# Changing a nanobody against an archaeal nucleotidyltransferase domain

The target was a nucleotidyltransferase domain-containing protein from Archaea.

Target sequence: MLKVVRINIEEGEKTYRDLENRLIEFLKRIKTRFEIKKVLVYGSFAKRELHEGSDIDIIMIGVFKGKMHERILDVLRETDLPIEPLCYTENEFQKMLENKNPLILEVLEKGYWLKI

Starting nanobody, numbered sequentially along the chain: EVQLVESGGGVVQPGRSLRLSCAASGFTLSDYGMHWVRQAPGKGLEWIGNIESDGGTNYNPSLKSLVTISRDDSTNTLYLQMNSLRAEDTAIYYCARGLDPDDDSIHIGFLLYWGKGTLVTVSS

Structure prediction before any mutation:
């Protein structure tokens, strides 16, 4: 069971707007530290299909060092939001696009960019 | 340049077996965890399993009895053996490699290099 919770699914669109606003607020707070360029939201949150235990799936494109696990931990340390980030450098993301990475193509088709 | 090229797909009858190949170039295959992932029509990506740099294998529990991953280091080639194929196994099958040498993560988002995939259609 995921940690999100606990939230009342019947609150519907209000819940999505609240979570999205909190996510944008968080991203603005850390934008300079990670030099965040772009953020994509995908998965069940983007499709408005949250259930108990869902995380908010995001891709963050910015300046990151180290292995993916280290990048993710650095981001998660800054928030209690139920996010599941993937943290790519611009070069990594560009390579994935050039190689038609199936995950990235799906995320671009079914997800959306956040304004931050 | 890292390249991964899958082959061996095609139309097969239910109940049959099929072996897919993934030819790797631009890196030594045994230095990385290597993965198979599939996508059925209209569905999301489904992780099948991996073979780690040390040769250990891990499988999606729902597929464990039906698939075997192996590699041939002398030809730099990864394999997926699939048995007792069913219509629901119809999918594009991809091989993929992680970002870092010796990274054991099974998370699909950690897999930066993917082949173009090979289509397997299970149909009578």
């Amino acid at each position: 069971m995921l940690k999100v919770v606990r939230i009342n699914i019947e609150e519907g669109e209000k819940t999505y707007r609240d979570l999205e606003n909190r996510l944008i607020e968080f991203l603005k707070r850390i934008k300079t530290r990670f030099e965040i360029k772009k953020v994509l939201v995908y998965g069940s949150f983007a499709k408005r299909e949250l259930h108990e235990g869902s995380d908010i799936d995001i891709i963050m494109i910015g300046v990151f060092k180290g292995k993916m696990h280290e990048r993710i931990l650095d981001v998660l340390r800054e928030t209690d939001l139920p996010i599941e980030p993937l943290c790519y450098t611009e070069n990594e993301f560009q390579k994935m696009l050039e190689n038609k990475n199936p995950l990235i193509l799906e995320v671009l088709e079914k997800g959306y960019w956040l304004k931050i | 340049e890292v390249q991964l090229v899958e082959s061996g797909g095609g139309v097969v009858q239910p109940g049959r077996s099929l072996r897919l190949s993934c030819a790797a170039s631009g890196f030594t295959l045994s230095d990385y965890g290597m993965h198979w992932v599939r996508q059925a029509p209209g569905k999301g990506l489904e992780w099948i399993g991996n073979i780690e740099s040390d040769g250990g294998t891990n499988y999606n529990p729902s597929l464990k009895s039906l698939v075997t991953i192996s590699r041939d280091d002398s030809t730099n080639t990864l394999y997926l053996q699939m048995n007792s194929l069913r219509a629901e196994d119809t999918a594009i099958y991809y091989c993929a490699r992680g970002l870092d040498p010796d990274d054991d993560s099974i998370h699909i988002g950690f897999l930066l290099y993917w082949g173009k995939g090979t289509l397997v259609t299970v149909s009578s």

All structures and outcomes here were computed predictions, and none was measured at the bench.

## Trial 1: L99G/I108L/L112D/Y113M

These changes all fell in the binder's CDR3 loop. L99 lay against target E92, I108 against target L103, and L112 across target Y88, E92 and M96, while Y113 grazed target K95. With the changes, the binder's predicted hold was about the same, and the starting design remained the parent. Only L108 kept even a light contact. The contacts did not explain why losing so much packing cost so little.

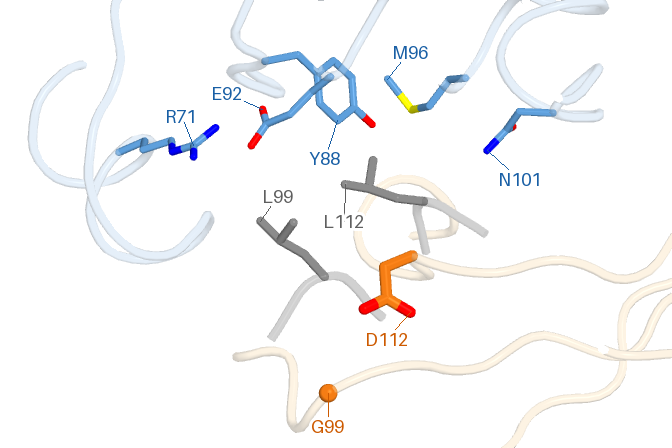
L112D and L99G with target Y88, E92 and M96; old side chains are gray, new ones orange and target residues blue. Here and below, any dashes link polar atoms that lie close in one sampled model; the discussion ignores those that don't recur across predictions.

## Trial 2: G33S/H107G/G109L/L112E

G33 in CDR1 had no lasting contact. H107 rested on target L86, the G109 backbone hydrogen-bonded to target Y88, and L112 covered target Y88, E92 and M96. Against the parent, this set was predicted to make a far poorer binder. No reliable bound structure emerged. Lost histidine packing, bulk at 109 or an acid beside target E92 could each have contributed.

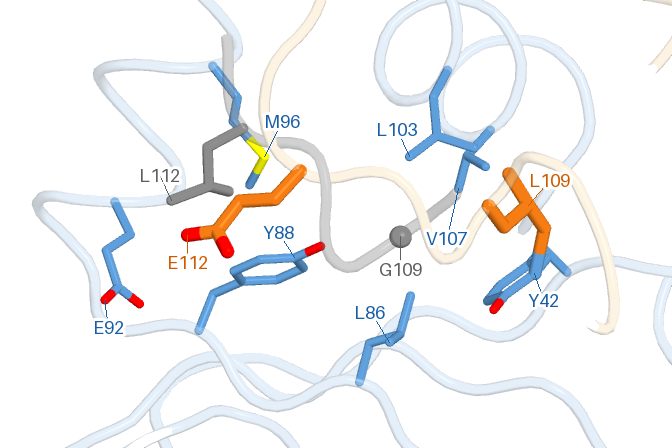
L112E and G109L with target L86, Y88, E92 and M96.

## Trial 3: D103L/G109S/L112M

D103 only brushed target H69, while G109 and L112 both met target Y88, through backbone and side chain respectively. The prediction placed this variant far below the parent. Its position on the target was uncertain. Methionine preserved the hydrophobic character of 112, so suspicion fell more on losing the glycine or the aspartate.

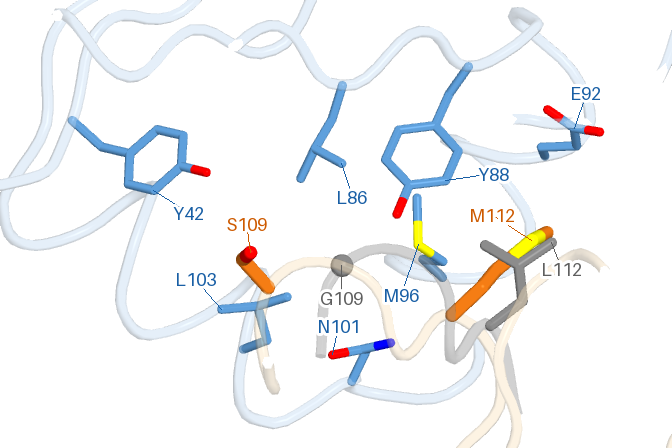
L112M and G109S near target L86, Y88, E92 and M96.

## Trial 4: G109A/L112N

This pair added a methyl group where G109 bonded to target Y88, and put an amide where L112 met target Y88, E92 and M96. Introduced into the parent, it produced a large loss in predicted binding. The complex could not be modelled with confidence. Since aspartate at 112 had been tolerated in trial 1, alanine was the likelier culprit. Glycine can fit spaces and adopt backbone angles that even alanine cannot.

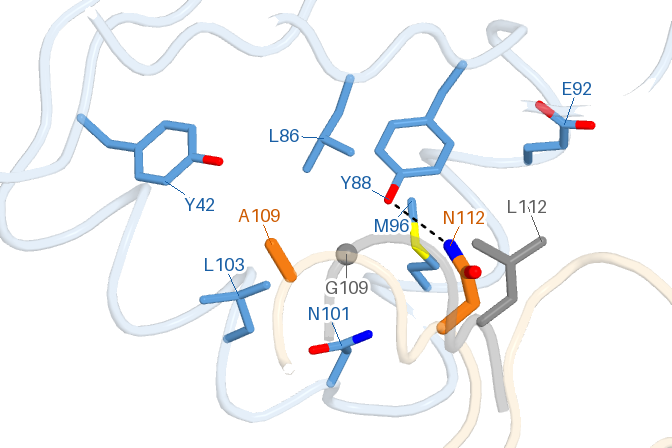
L112N and G109A beside target L86, Y88, E92 and M96.

## Trial 5: I108L/G109L/L112P

In the parent, I108 leaned on target L103, next to the G109 hydrogen bond and the L112 contact with target Y88. With these three replaced, modelled binding weakened sharply. No convincing binding mode remained. Besides the loss of glycine, proline may have distorted the loop by restricting its backbone.

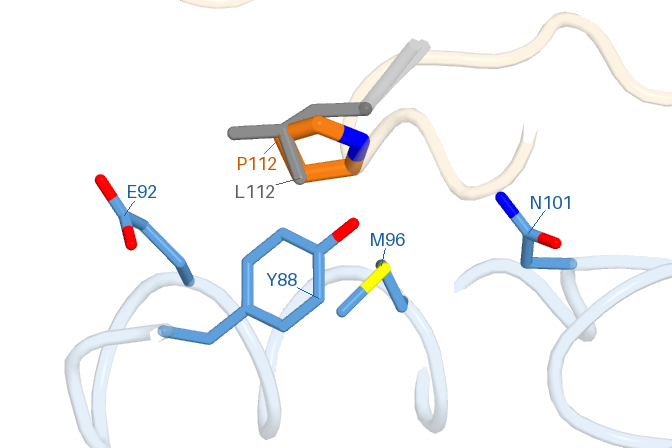
L112P with target Y88, E92, M96 and N101.

## Trial 6: L99I/L111F/L112I

Among these CDR3 leucines, L99 touched target E92, L111 skimmed target N101, and L112 sat on target Y88, E92 and M96. For this variant, expected binding was on par with the parent's, and the parent was kept. I112 retained the same partners, F111 still skimmed target N101, and I99 lightly touched target M68, R71 and E92. Exchanging one hydrophobic side chain for another apparently altered little here.

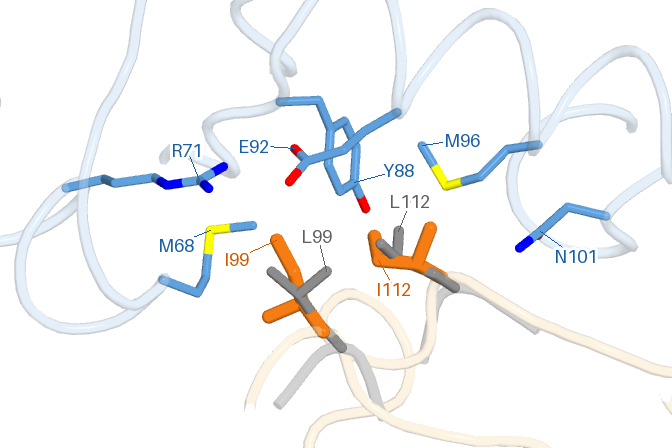
L112I and L99I among target M68, R71, Y88, E92 and M96.

## Trial 7: I108V/F110S

I108 contacted target L103, and the F110 ring nestled among target M68, H69 and I72 on a helix and L86 on a strand. With both side chains shortened, the predicted hold loosened. S110 reached only target M68, and V108 scarcely met target L103. A small polar serine probably left this largely hydrophobic patch uncovered, although valine may have shared the blame.

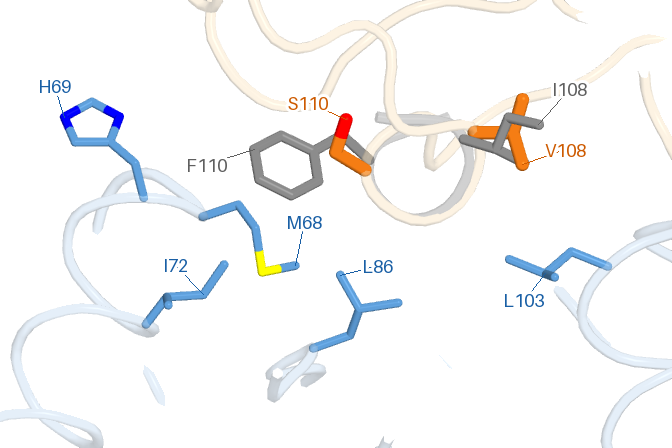
F110S and I108V with target M68, H69, I72, L86 and L103.

## Trial 8: S105T/G109Y/F110Y

S105 grazed target H69 at the edge of the patch occupied by F110, and G109 bonded to target Y88. Compared with the parent, the variant was predicted to be a much poorer binder. It could not be placed reliably. A whole aromatic ring at 109 seemed more disruptive than an extra methyl at 105 or hydroxyl at 110, though the trial did not separate them.

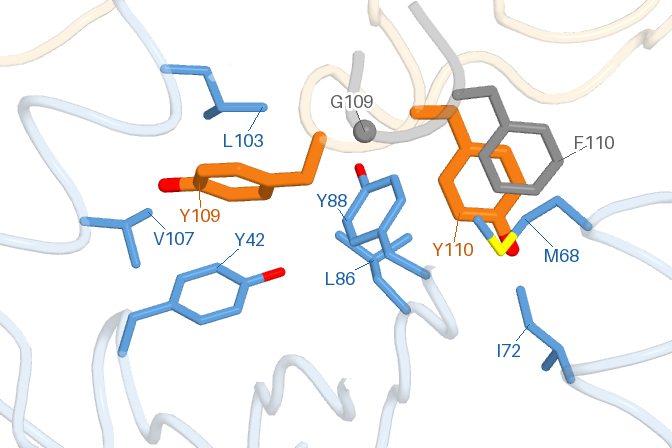
F110Y and G109Y near target M68, I72, L86 and Y88.

## Trial 9: L99M/I108L

L99 rested against target E92, and I108 against target L103. The prediction placed L99M/I108L above the parent, and it became the new parent. M99 now lay against target M68, while L108 touched target L103 only lightly. Flexible methionine plausibly found a more suitable partner in another methionine than leucine had in a glutamate, but neither change was tried alone.

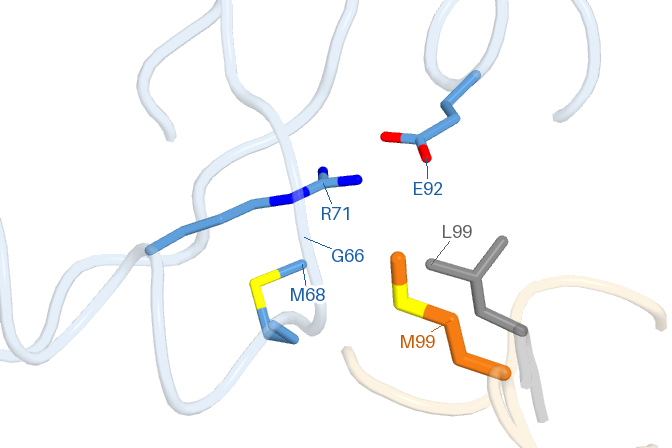
L99M with target G66, M68, R71 and E92.

## Trial 10: H107N/G109I/F110Q/L112H

H107 and F110 shared target L86, G109 bonded to target Y88, and L112 in this parent contacted target E92 and M96. Introducing these changes produced a steep loss in predicted binding. There was no trustworthy complex to inspect. Replacing both rings with amides would have removed packing surface, on top of any crowding from isoleucine at 109.

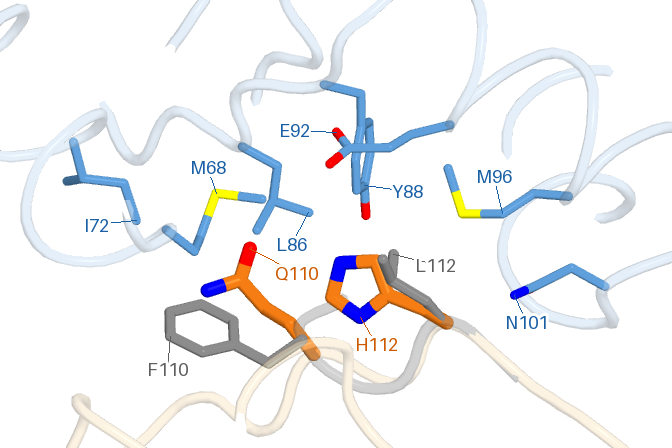
F110Q and L112H laid onto the parent's pose, with target M68, L86, E92 and M96.

## Trial 11: E52W/D100T/L111Y/L112I

E52 in CDR2 had no stable contact. In CDR3, D100 lay against target K67, L111 brushed target N101, and L112 met target E92 and M96. With these changes, modelled binding improved, and all were carried forward.

I112 engaged target Y88 as well as E92 and M96, and Y111 grazed target M96 and N101. T100 kept only a slight touch on target K67, which now formed a salt bridge with the binder's unchanged D102. W52 found no steady partner. The charge pair and fuller packing were both plausible sources of the gain, although L112I had also been part of the neutral trial 6.

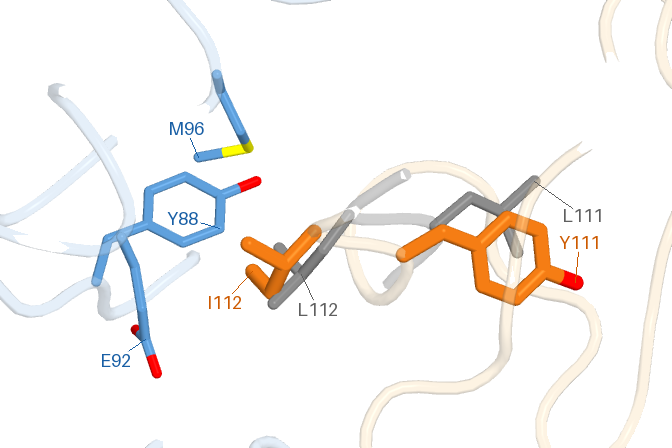
L112I and L111Y beside target Y88, E92 and M96.

## Trial 12: D54G/I106Y/Y113L

Neither D54 in CDR2 nor I106 in CDR3 touched the target consistently, whereas Y113 now leaned on target K95. For this variant, expected binding was stronger than the parent's, and it took over as parent. None of the new residues made a lasting contact, so the contacts did not explain the gain. An effect on loop shape or overall charge was possible.

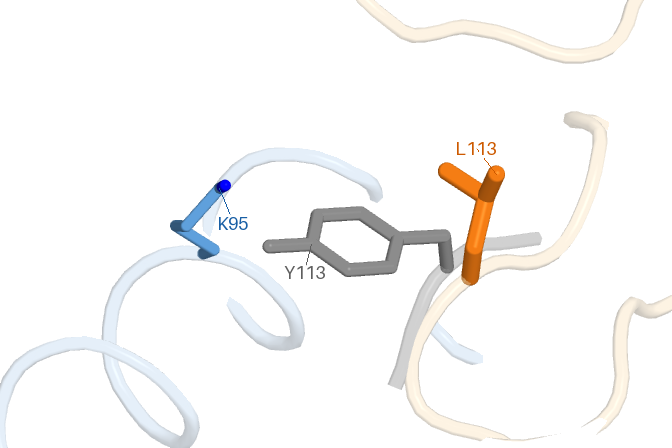
Y113L with target K95.

## Trial 13: D102Y/L108V/F110A

D102 formed the salt bridge to target K67, L108 grazed target L103, and F110 covered target M68, H69, I72 and L86. With these replaced, the predicted hold loosened greatly. Y102 and V108 had no steady partners, and A110 kept only target M68. T100 settled against target K67 without making up the loss. As in trial 7, removing the ring probably hurt, here compounded by the broken salt bridge.

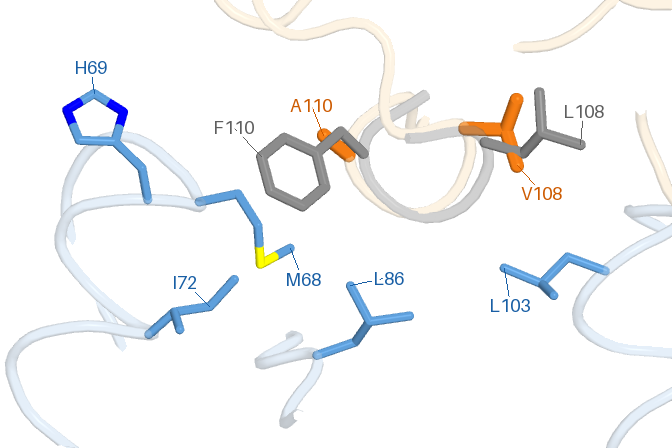
F110A and L108V with target M68, H69, I72, L86 and L103.

## Trial 14: L29I/P101E/H107D

L29 in CDR1 and P101 in CDR3 had no persistent contacts, while H107 rested on target L86. Against the parent, the set was predicted to leave a far poorer binder. D107 hardly reached target L86, and I29 and E101 gained no contacts. A short, charged carboxylate was probably a poor match for leucine, though losing proline could also have slackened the loop.

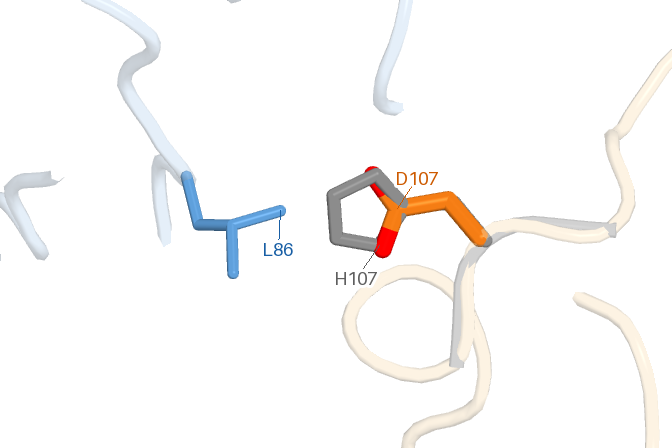
H107D beside target L86.

## Trial 15: M99I/G109P/I112K

M99 contacted target M68, G109 bonded to target Y88, and I112 spanned target Y88, E92 and M96. The prediction put this variant far below the parent. No dependable pose was found. Proline has a constrained backbone and no amide hydrogen, so it likely could not stand in for glycine. Lysine also brought a charge to a partly hydrophobic surface.

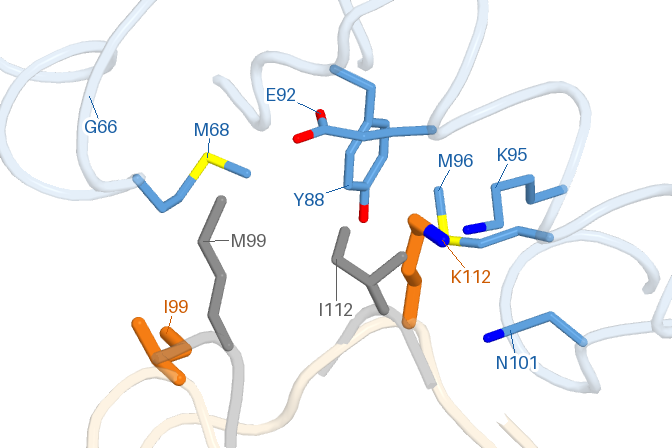
I112K and M99I laid onto the parent's pose, with target M68, Y88, E92 and M96.

## Trial 16: G109V/I112V

Valine replaced both G109 and I112, each of which contacted target Y88. Introduced into the parent, the pair produced a large loss in computed binding. The bound arrangement became uncertain. Because I112V removed only a methyl-sized piece from a position that had accepted other residues, the result again pointed to the glycine.

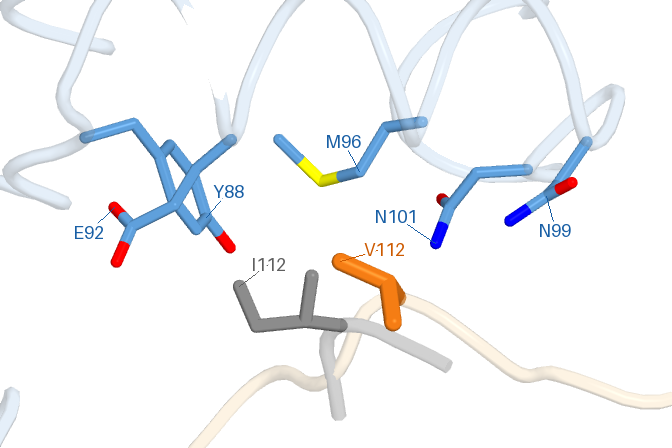
I112V with target Y88, E92 and M96.

## Trial 17: H107N/L108T/G109P/F110L

This set rewrote the continuous CDR3 stretch that met target L86, Y88 and L103 and the helix bearing target M68. With it, predicted binding weakened severely. The binder had no well-defined placement. Leucine kept 110 hydrophobic, but that probably counted for little if proline had reshaped the backbone next door.

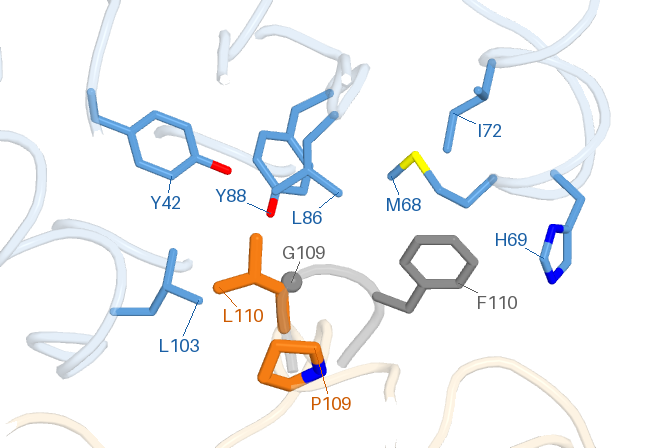
F110L and G109P laid onto the parent's pose, with target M68, I72, L86 and Y88.

## Trial 18: D102F/S105T/G109D/I112W

D102 paired with target K67, S105 brushed target H69, and G109 and I112 both engaged target Y88. For this variant, expected binding was far weaker than the parent's. The new contacts could not be read reliably. Phenylalanine could not form the salt bridge, and aspartate at 109 and tryptophan at 112 may both have crowded the interface.

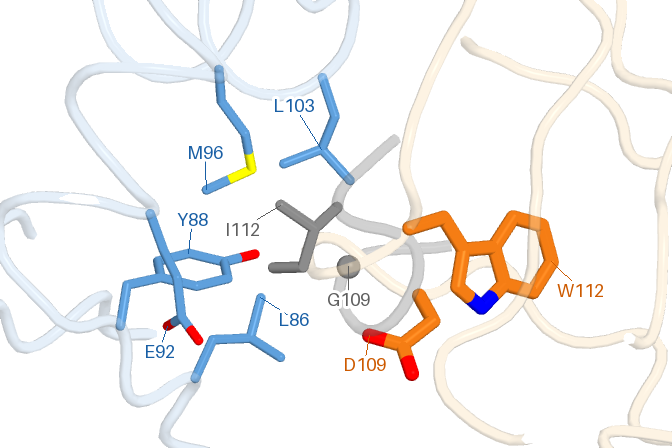
I112W and G109D laid onto the parent's pose, with target L86, Y88, E92 and M96.

## Trial 19: M99P/D102E/D104K

M99 sat against target M68, D102 paired with target K67, and D104 lightly touched target H69. With these changes, the binder's predicted hold became much looser. None of the new residues kept a steady contact. Glutamate preserved the charge at 102 but not the salt bridge. Its extra length, a backbone shift from proline or repulsion between K104 and target K67 could have been responsible.

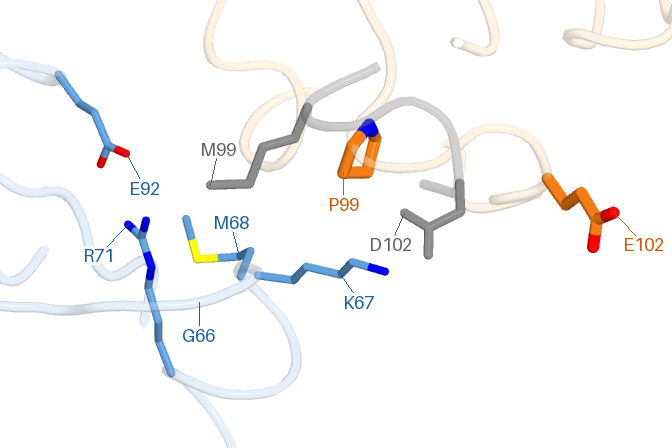
M99P and D102E near target K67, M68, R71 and E92.

## The final design

The best design came from trial 12 and combined the changes of trials 9, 11 and 12: E52W/D54G/L99M/D100T/I106Y/I108L/L111Y/L112I/Y113L. It was predicted to bind far better than the start, with a confidently modelled interface.

Final sequence: EVQLVESGGGVVQPGRSLRLSCAASGFTLSDYGMHWVRQAPGKGLEWIGNIWSGGGTNYNPSLKSLVTISRDDSTNTLYLQMNSLRAEDTAIYYCARGMTPDDDSYHLGFYILWGKGTLVTVSS

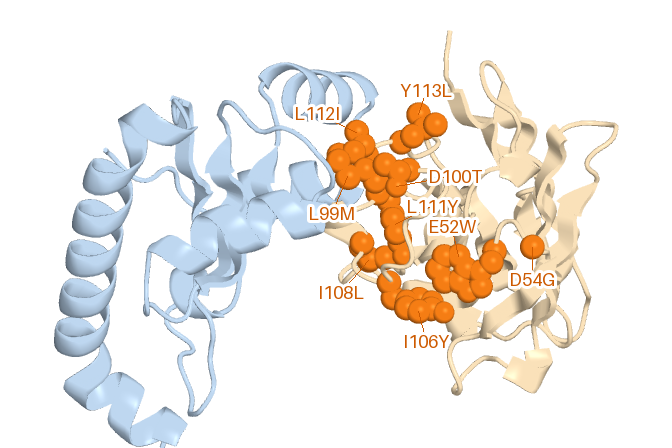
The final complex, with the target pale blue, the binder pale orange and side chains that differ from the start as orange spheres.

## What this target wants from a binder

The predictions favored an interface carried by CDR3 and supported by hydrophobic framework residues. Binder L45, Y94 and W114 gathered around target P102, with L45 also reaching target L103 and W114 target N101. These framework positions were never varied.

The clearest preference was for glycine at 109, with its backbone hydrogen-bonded to target Y88. Every variant that replaced it, even with alanine or serine, fared far worse, although each carried other changes too. Around it, the predictions favored phenylalanine at 110 over target M68, H69, I72 and L86, and histidine at 107 against target L86.

Further out, the favored design had methionine at 99 against target M68, aspartate at 102 paired with target K67, and isoleucine at 112 across target Y88, E92 and M96. Positions 99 and 112 looked more forgiving, since a variant with glycine and aspartate there held level with the start.

The predictions argued against any side chain at 109 and against small residues at 110. With less certainty about the individual changes, they also disfavored acids at 101 and 107, proline at 99, and combinations that broke the salt bridge between binder D102 and target K67.